User: Which surface of this alphaproteobacterial transcriptional repressor does the antibody Fv cover?

Target: MRDGLTRNETEVLALLRAADGPMSAYQLLSQMQHGPGAVAPPTVYRALKGLEDAGLVRKIETLRAWAAVKTDASGVVVICDDCGTVRTVTAPNLFETLHQSLEAEGFTEARQTIEVHGSCSDCTAGHRA

Starting Fv: VH: QVQLQESGPGLVKPSQTLSLTCSFSGFSLRSPFHAVGWIRQPSGKGLEWLAHISGRGKTDYNPSLKSRLTISKDTSKNQVSLKITSVTAADTAVYFCAHRLKYNYDFQYWGQGTLVTVSS VL: DIQMTQSTSSLSASVGDRVTITCRASQSNSAEVNWYQQKPGKAVKLLIYYTSVLQSGVPSRFSGSGSGTDYTLTISSLQQEDFATYFCQQYYNNRFTFGQGTKLEIK

Here is the predicted structure of the unmutated complex.
């Protein structure tokens, strides 16, 4: 297990931890600018892959964006298509049940990713009461 | 399964207004994460970006054509429209609509295109 | 104000060849270059984004590279279905700019 992060990985992780939502590689690059040797998009993407492999960030596939993993890597990502809010809902029984079902079918999983697009309560009904 | 389909008049007379509609499925412009753009291609030539509109309604236009372009959306119908005023033969092209994620600047999914000919 | 130049408008190759298509940006900037495939009567297909990242579903024989002003798309072993026109594209200063295209033809 690698103990040290590269300089770029450290900067990317810090930006993601400070952000109030997931960020694309373009948004990260924009904030990592400036000085000699400006960072190219492949370098940011490489840092994101390293952080993802270390379990420190999560890719949100349907948004092509990344978020820092807080204390729970086993969450369902829920995405409001009305206001754009993205959050993680803890569902450990769901992930464990799925894992056991796949093993019973003889499938060896490498990774589980569950993203749900919908509408949050504030966007569906919160203003009618 | 993102899909986009262009529709247009086929033939438009010079000086008239060209109106195009993009109908799409597999995403919604109710969401702030998506944008739809228009790109055109004259016969045997390269691609030219025209405009895009995001789910929040932000529009951007190719500056060389901006005075003649208007992009709009109808979120409930999953449609985006483009108007080009005062058309000439130079506006003869295949017109594509395409999807992108708002903070990414590649066009992920394209329609098949619709040919518009400007001729008297 | 950025121009994307694909200096080769047409390139002939045979199935199995390694093919390299080039694209030059008129300025060195930190913006990414994307690559697209166009076949007549078909929707344009995104191949490569962020200069070197394969779009989902694109075969691994495609690869992209480059920095500064010079960018390339490589097909490591050309297949029959790869005969098409290829475009590079960059977004910079609120503009999307495409190269003129390189048509890859069967020899």
């Amino acid at each position: 297990m690698r103990d040290g992060l590269t300089r770029n990985e450290t900067e990317v992780l810090a930006l993601l931890r400070a952000a109030d939502g997931p960020m694309s590689a373009y948004q990260l690059l924009s904030q990592m600018q400036h000085g000699p040797g400006a960072v190219a998009p492949p370098t940011v993407y490489r840092a994101l892959k390293g952080l993802e492999d270390a379990g420190l960030v999560r890719k949100i596939e349907t948004l092509r964006a990344w978020a820092a993993v807080k204390t729970d890597a086993s969450g369902v990502v829920v995405i409001c298509d009305d206001c754009g809010t993205v959050r993680t809902v803890t569902a450990p029984n769901l992930f464990e049940t799925l894992h056991q079902s796949l093993e019973a079918e003889g499938f060896t999983e490498a990774r589980q990713t569950i993203e749900v697009h919908g509408s949050c309560s504030d966007c569906t009904a919160g203003h009618r009461a | 399964q993102v899909q986009l389909q262009e529709s247009g008049p086929g033939l438009v007379k010079p000086s008239q207004t060209l109106s195009l509609t993009c109908s799409f499925s597999g995403f919604s412009l109710r969401s702030p994460f998506h944008a739809v753009g228009w790109i055109r291609q004259p016969s045997g030539k390269g691609l030219e970006w025209l405009a895009h509109i995001s789910g929040r309604g932000k529009t951007d236009y190719n500056p060389s054509l901006k005075s003649r372009l208007t992009i709009s959306k109808d979120t409930s119908k999953n449609q985006v429209s483009l108007k080009i005023t005062s058309v000439t033969a130079a506006d003869t092209a295949v017109y594509f609509c395409a999807h992108r994620l708002k903070y990414n600047y590649d066009f992920q999914y394209w329609g098949q295109g619709t040919l518009v000919t400007v001729s008297s | 104000d950025i121009q994307m130049t694909q200096s080769t408008s047409s390139l002939s190759a045979s199935v199995g060849d390694r093919v390299t298509i080039t694209c030059r940006a008129s300025q060195s900037n930190s913006a990414e270059v994307n690559w697209y495939q166009q076949k007549p009567g078909k929707a344009v297909k995104l191949l490569i984004y962020y200069t070197s990242v394969l779009q989902s579903g694109v075969p691994s024989r495609f690869s992209g590279s480059g920095s500064g002003t010079d960018y390339t798309l490589t097909i490591s072993s050309l297949q029959q279905e790869d005969f098409a026109t290829y475009f590079c594209q960059q977004y910079y200063n609120n503009r999307f700019t495409f190269g003129q295209g390189t048509k890859l033809e069967i020899k």

Reply: It covers a helical face bearing Y26, P41 and Y45, the neighbouring L63 and R64, and an acidic loop containing D81 and D82. Target residues have no prefix; binder residues take H: or L: for heavy or light, numbered sequentially along each chain. All structures and binding outcomes here are computed, not measured.

User: H:D106 forms a salt bridge with R64, and L:Y50 rests against A25, Y26 and Y45. Is H:D106->G + L:Y50->K likely to harm binding?

Reply: Yes, it is predicted to be very harmful, and no reliable pose emerges. Losing either the charge pair or the aromatic packing could be responsible.

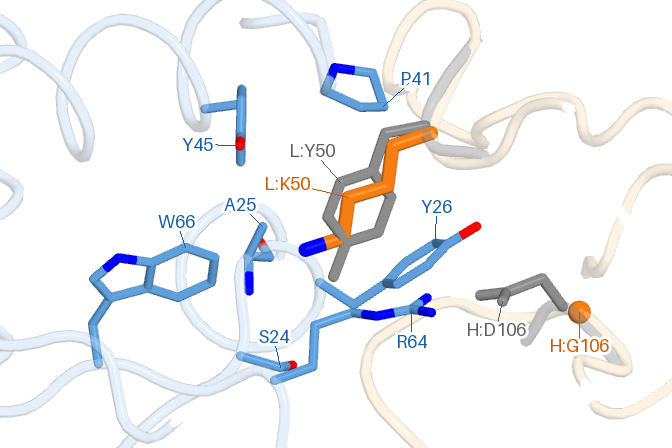
H:D106->G + L:Y50->K overlaid on the earlier pose near Y26, Y45 and R64, with old side chains gray, new ones orange and target residues blue. The close-ups each come from a single predicted structure, whose polar contacts are dashed; some don't hold up in repeat predictions, and the text doesn't count them.

User: The framework residue L:Y49 lies against R64. Is L:Y49->T harmful or helpful to the complex?

Reply: Harmful, in the prediction. Threonine only grazes R64, probably too short to cover it as the ring does. Extra packing by H:Y103 on S24, L63 and A65 does not compensate.

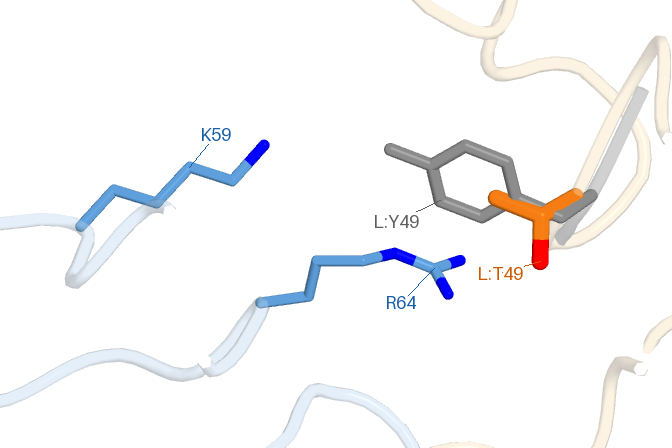
L:Y49->T beside K59 and R64.

User: Would L:Y50->D alone, removing the ring from A25, Y26 and Y45, disrupt binding?

Reply: Yes, predicted binding is severely disrupted, with no dependable placement of the Fv. A small, charged side chain presumably suits this largely nonpolar patch poorly.

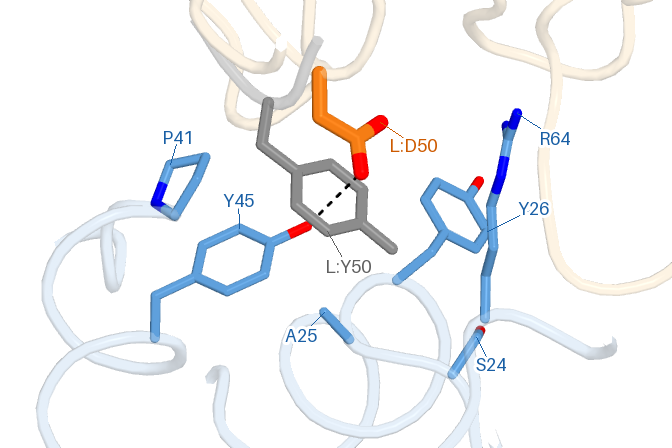
L:Y50->D with A25, Y26 and Y45.

User: H:R30 pairs with the charge of D82, and L:V53 touches Y45. Would H:R30->K + L:V53->Q be a gain or a loss?

Reply: A predicted gain, so this mutant becomes the incumbent, the design that subsequent replacements build on. Lysine just brushes D81 and D82, glutamine stays against Y45, and H:N104 now meets R64. These contacts do not clearly explain the gain or assign it to either replacement.

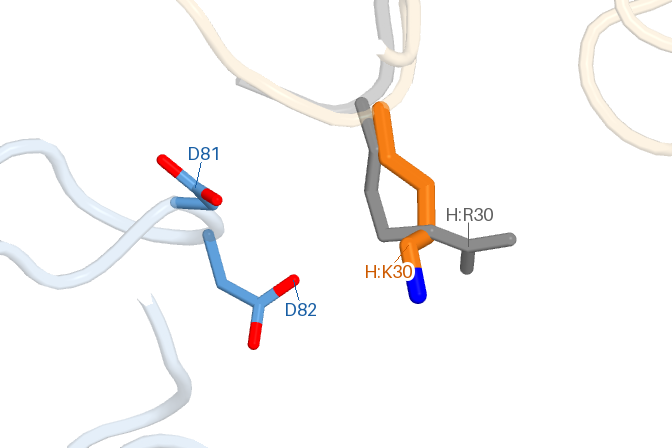
H:R30->K near D81 and D82.

User: Returning to the tyrosine against R64, is the effect of L:Y49->N on affinity positive, negative, or null?

Reply: Strongly negative, as modelled. Asparagine hardly reaches Y26 or R64, and H:Y103 loses its packing on Q27. As with threonine, a small polar group seems unable to replace the ring's broad face.

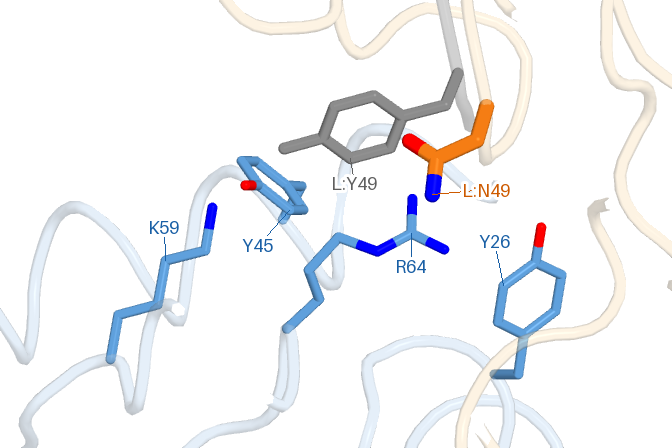
L:Y49->N with Y26 and R64.

User: In the first heavy-chain loop, H:P32 touches D81 and G84, while H:F33 sits against L63, I79 and G84. Is H:P32->K + H:F33->N likely to be harmful?

Reply: Yes, weaker binding is expected. Lysine contacts C83 instead, and asparagine keeps only L63. Lost hydrophobic packing is a plausible cause, though so is losing proline's rigidity.

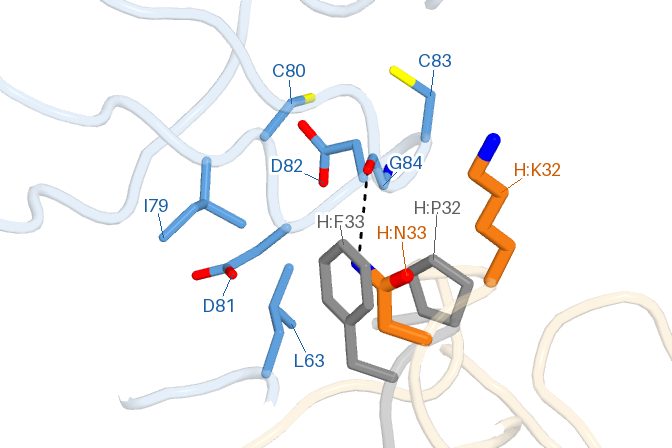
H:P32->K + H:F33->N among L63, I79, C83 and G84.

User: L:Y49 leans on R64; L:Y50 contacts A25, Y26 and Y45 and hydrogen-bonds to the A25 backbone. Is L:Y49->R + L:Y50->W harmful or helpful?

Reply: Very harmful, by prediction, leaving no trustworthy pose to inspect. Arginine may repel R64, and tryptophan may fit badly where tyrosine sits.

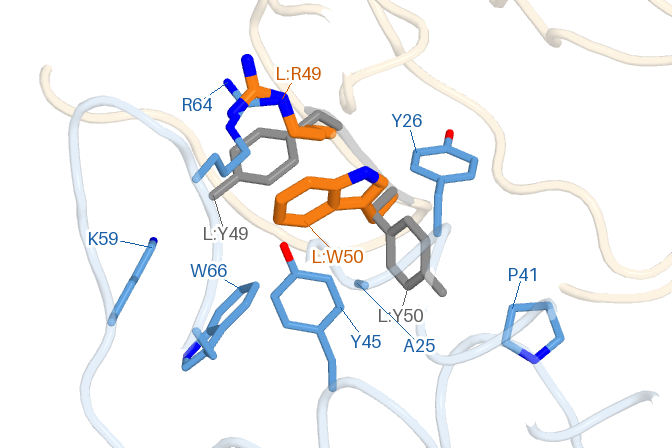
L:Y49->R + L:Y50->W overlaid on the earlier pose near A25, Y45 and R64.

User: L:E32, in the first light-chain loop, touches Y26 and P41. Would L:E32->Y disrupt binding?

Reply: No, it enhances predicted binding and joins the incumbent. Tyrosine keeps both contacts, adds A25 and L29, and hydrogen-bonds to the P41 backbone. L:Y50 also gains R64 and W66, although H:S31 loses a backbone hydrogen bond to D81. The ring probably fills this nonpolar surface better than a carboxylate.

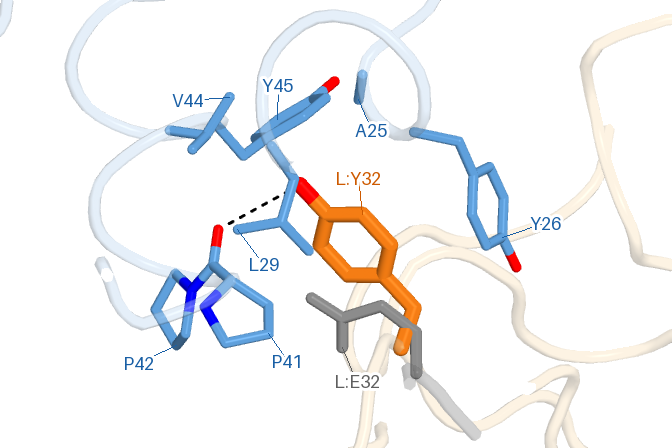
L:E32->Y with A25, Y26, L29 and P41.

User: H:Y103 touches Q27 and hydrogen-bonds through its backbone to S24. Would H:Y103->N + L:Y32->G, which also removes that new ring from the helical face, be a gain or a loss?

Reply: Neither one, as computed, so the incumbent stays. Asparagine preserves both contacts. Glycine scarcely meets P41, L:Y50 loses R64 and W66, and H:N104 loses a hydrogen bond to the R64 backbone. The contacts do not explain the tie; asparagine might offset the losses.

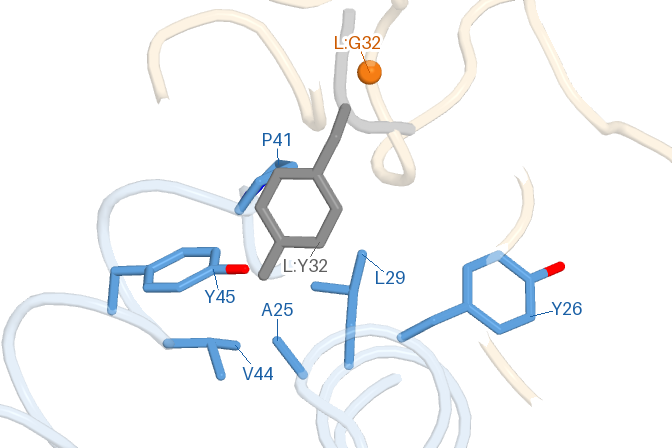
L:Y32->G near Y26, L29 and P41.

User: L:Q55 hydrogen-bonds to R64, and H:Y103 still contacts S24 and Q27. Is the effect of H:Y103->N + L:Q55->E on affinity positive, negative, or null?

Reply: Positive in the prediction, making this the incumbent. Asparagine again holds S24 and Q27, while glutamate forms a salt bridge with R64. Charge pairing is a plausible reason, but neither replacement is tested alone.

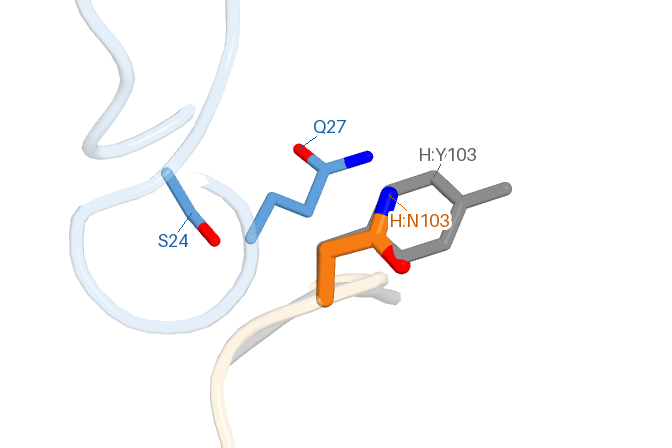
H:Y103->N beside S24 and Q27.

User: H:S31 touches D81, and H:F33 covers L63, I79 and G84. Is H:S31->N + H:F33->W likely to harm binding?

Reply: Yes, it is predicted to. Asparagine adds hydrogen bonds to D81; tryptophan reaches P22 and V86 and bonds to the G84 backbone. However, it leaves I79, and L:Y50 leaves W66. Perhaps the lost packing matters more than the additions.

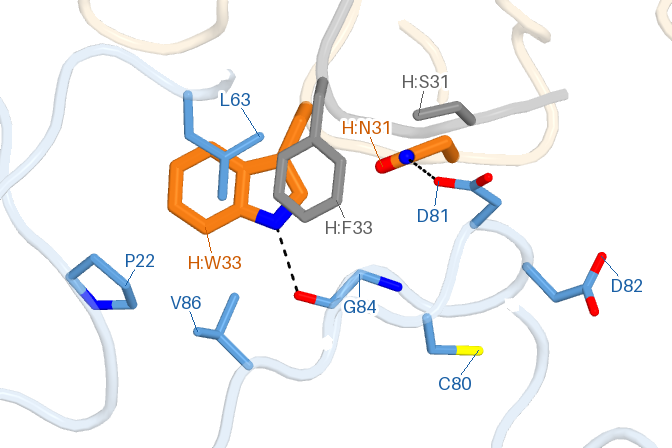
H:S31->N + H:F33->W with P22, L63, D81, G84 and V86.

User: H:Q108 only skims R64, while H:F33 occupies its patch by L63 and I79. Is H:F33->K + H:Q108->E harmful or helpful?

Reply: Very harmful, as modelled, with no credible pose. Placing a charge against hydrophobic residues may be costly, though the glutamate could contribute too.

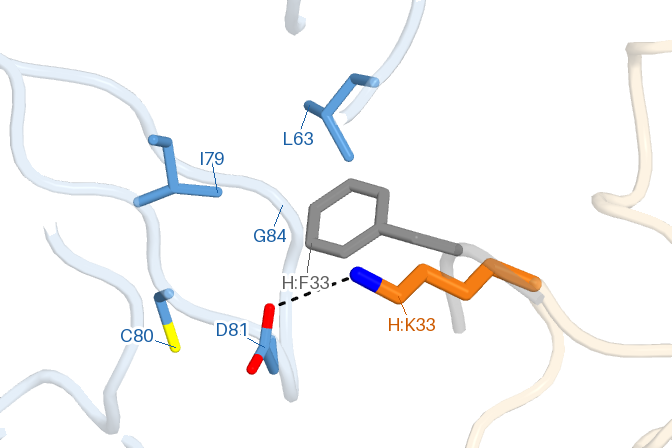
H:F33->K near L63, I79 and G84.

User: H:P32 rests on D81, and L:Q53 both packs against and hydrogen-bonds to Y45. Would H:P32->S + L:Q53->F disrupt binding?

Reply: Yes, predicted binding falls sharply. Serine makes a backbone hydrogen bond with D81, and phenylalanine contacts A25, Y45 and W66 without the hydrogen bond. H:L101 gains R64, but H:N104 loses its hold there, and L:S30 loses its bond to Q33. A looser loop or the bulkier ring may shift the interface.

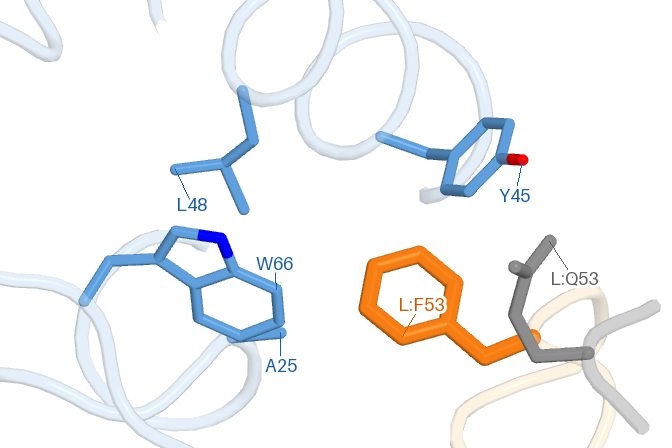
L:Q53->F with A25, Y45 and W66.

User: In the third heavy-chain loop, H:N104 lies against R64 and bonds to its backbone, while H:Q108 hardly reaches it. Would H:N104->I + H:Q108->Y be a gain or a loss?

Reply: A predicted loss. Isoleucine contacts Y26 and R64, but its side chain cannot hydrogen-bond, and tyrosine finds no stable partner. Despite some new contacts elsewhere, L:Y32 loses A25 and its bond to P41, and L:Y49 leaves R64. Those losses may account for the result.

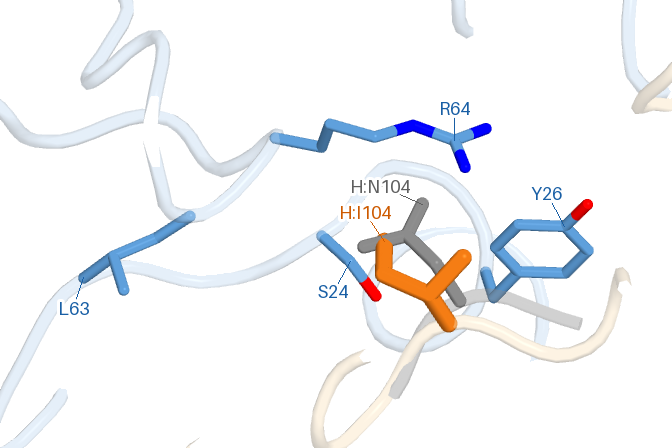
H:N104->I near Y26 and R64.

User: Which design is best overall, and what does this target want?

Reply: The best carries H:R30->K + H:Y103->N + L:E32->Y + L:V53->Q + L:Q55->E and is predicted to bind far better than the start, with a confidently modelled interface.

Final Fv: VH: QVQLQESGPGLVKPSQTLSLTCSFSGFSLKSPFHAVGWIRQPSGKGLEWLAHISGRGKTDYNPSLKSRLTISKDTSKNQVSLKITSVTAADTAVYFCAHRLKNNYDFQYWGQGTLVTVSS VL: DIQMTQSTSSLSASVGDRVTITCRASQSNSAYVNWYQQKPGKAVKLLIYYTSQLESGVPSRFSGSGSGTDYTLTISSLQQEDFATYFCQQYYNNRFTFGQGTKLEIK

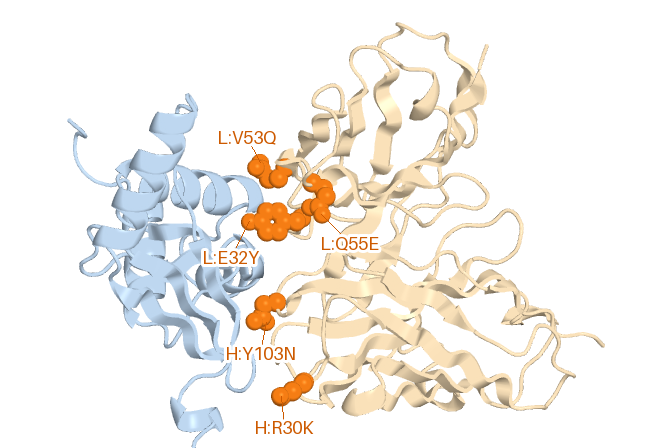
The final complex, with the target pale blue, the binder pale orange and side chains differing from the start as orange spheres.

The predictions favor tyrosines at L:32 and L:50 against the helical face, although the ring at L:32 can go without evident cost when H:N103 is introduced alongside. They favor surrounding R64 with the L:Y49 ring, acids at H:106 and L:55, and a hydrogen-bonding amide at H:104. The best design also keeps H:F33 against L63 and I79, H:P32 and a positive H:K30 at the acidic loop, and polar L:Q53 on Y45.

They most directly disfavor small polar residues at L:49 and aspartate at L:50. Every mutant replacing H:P32 or H:F33 also fares worse, even when new contacts form, though that evidence comes only from paired replacements.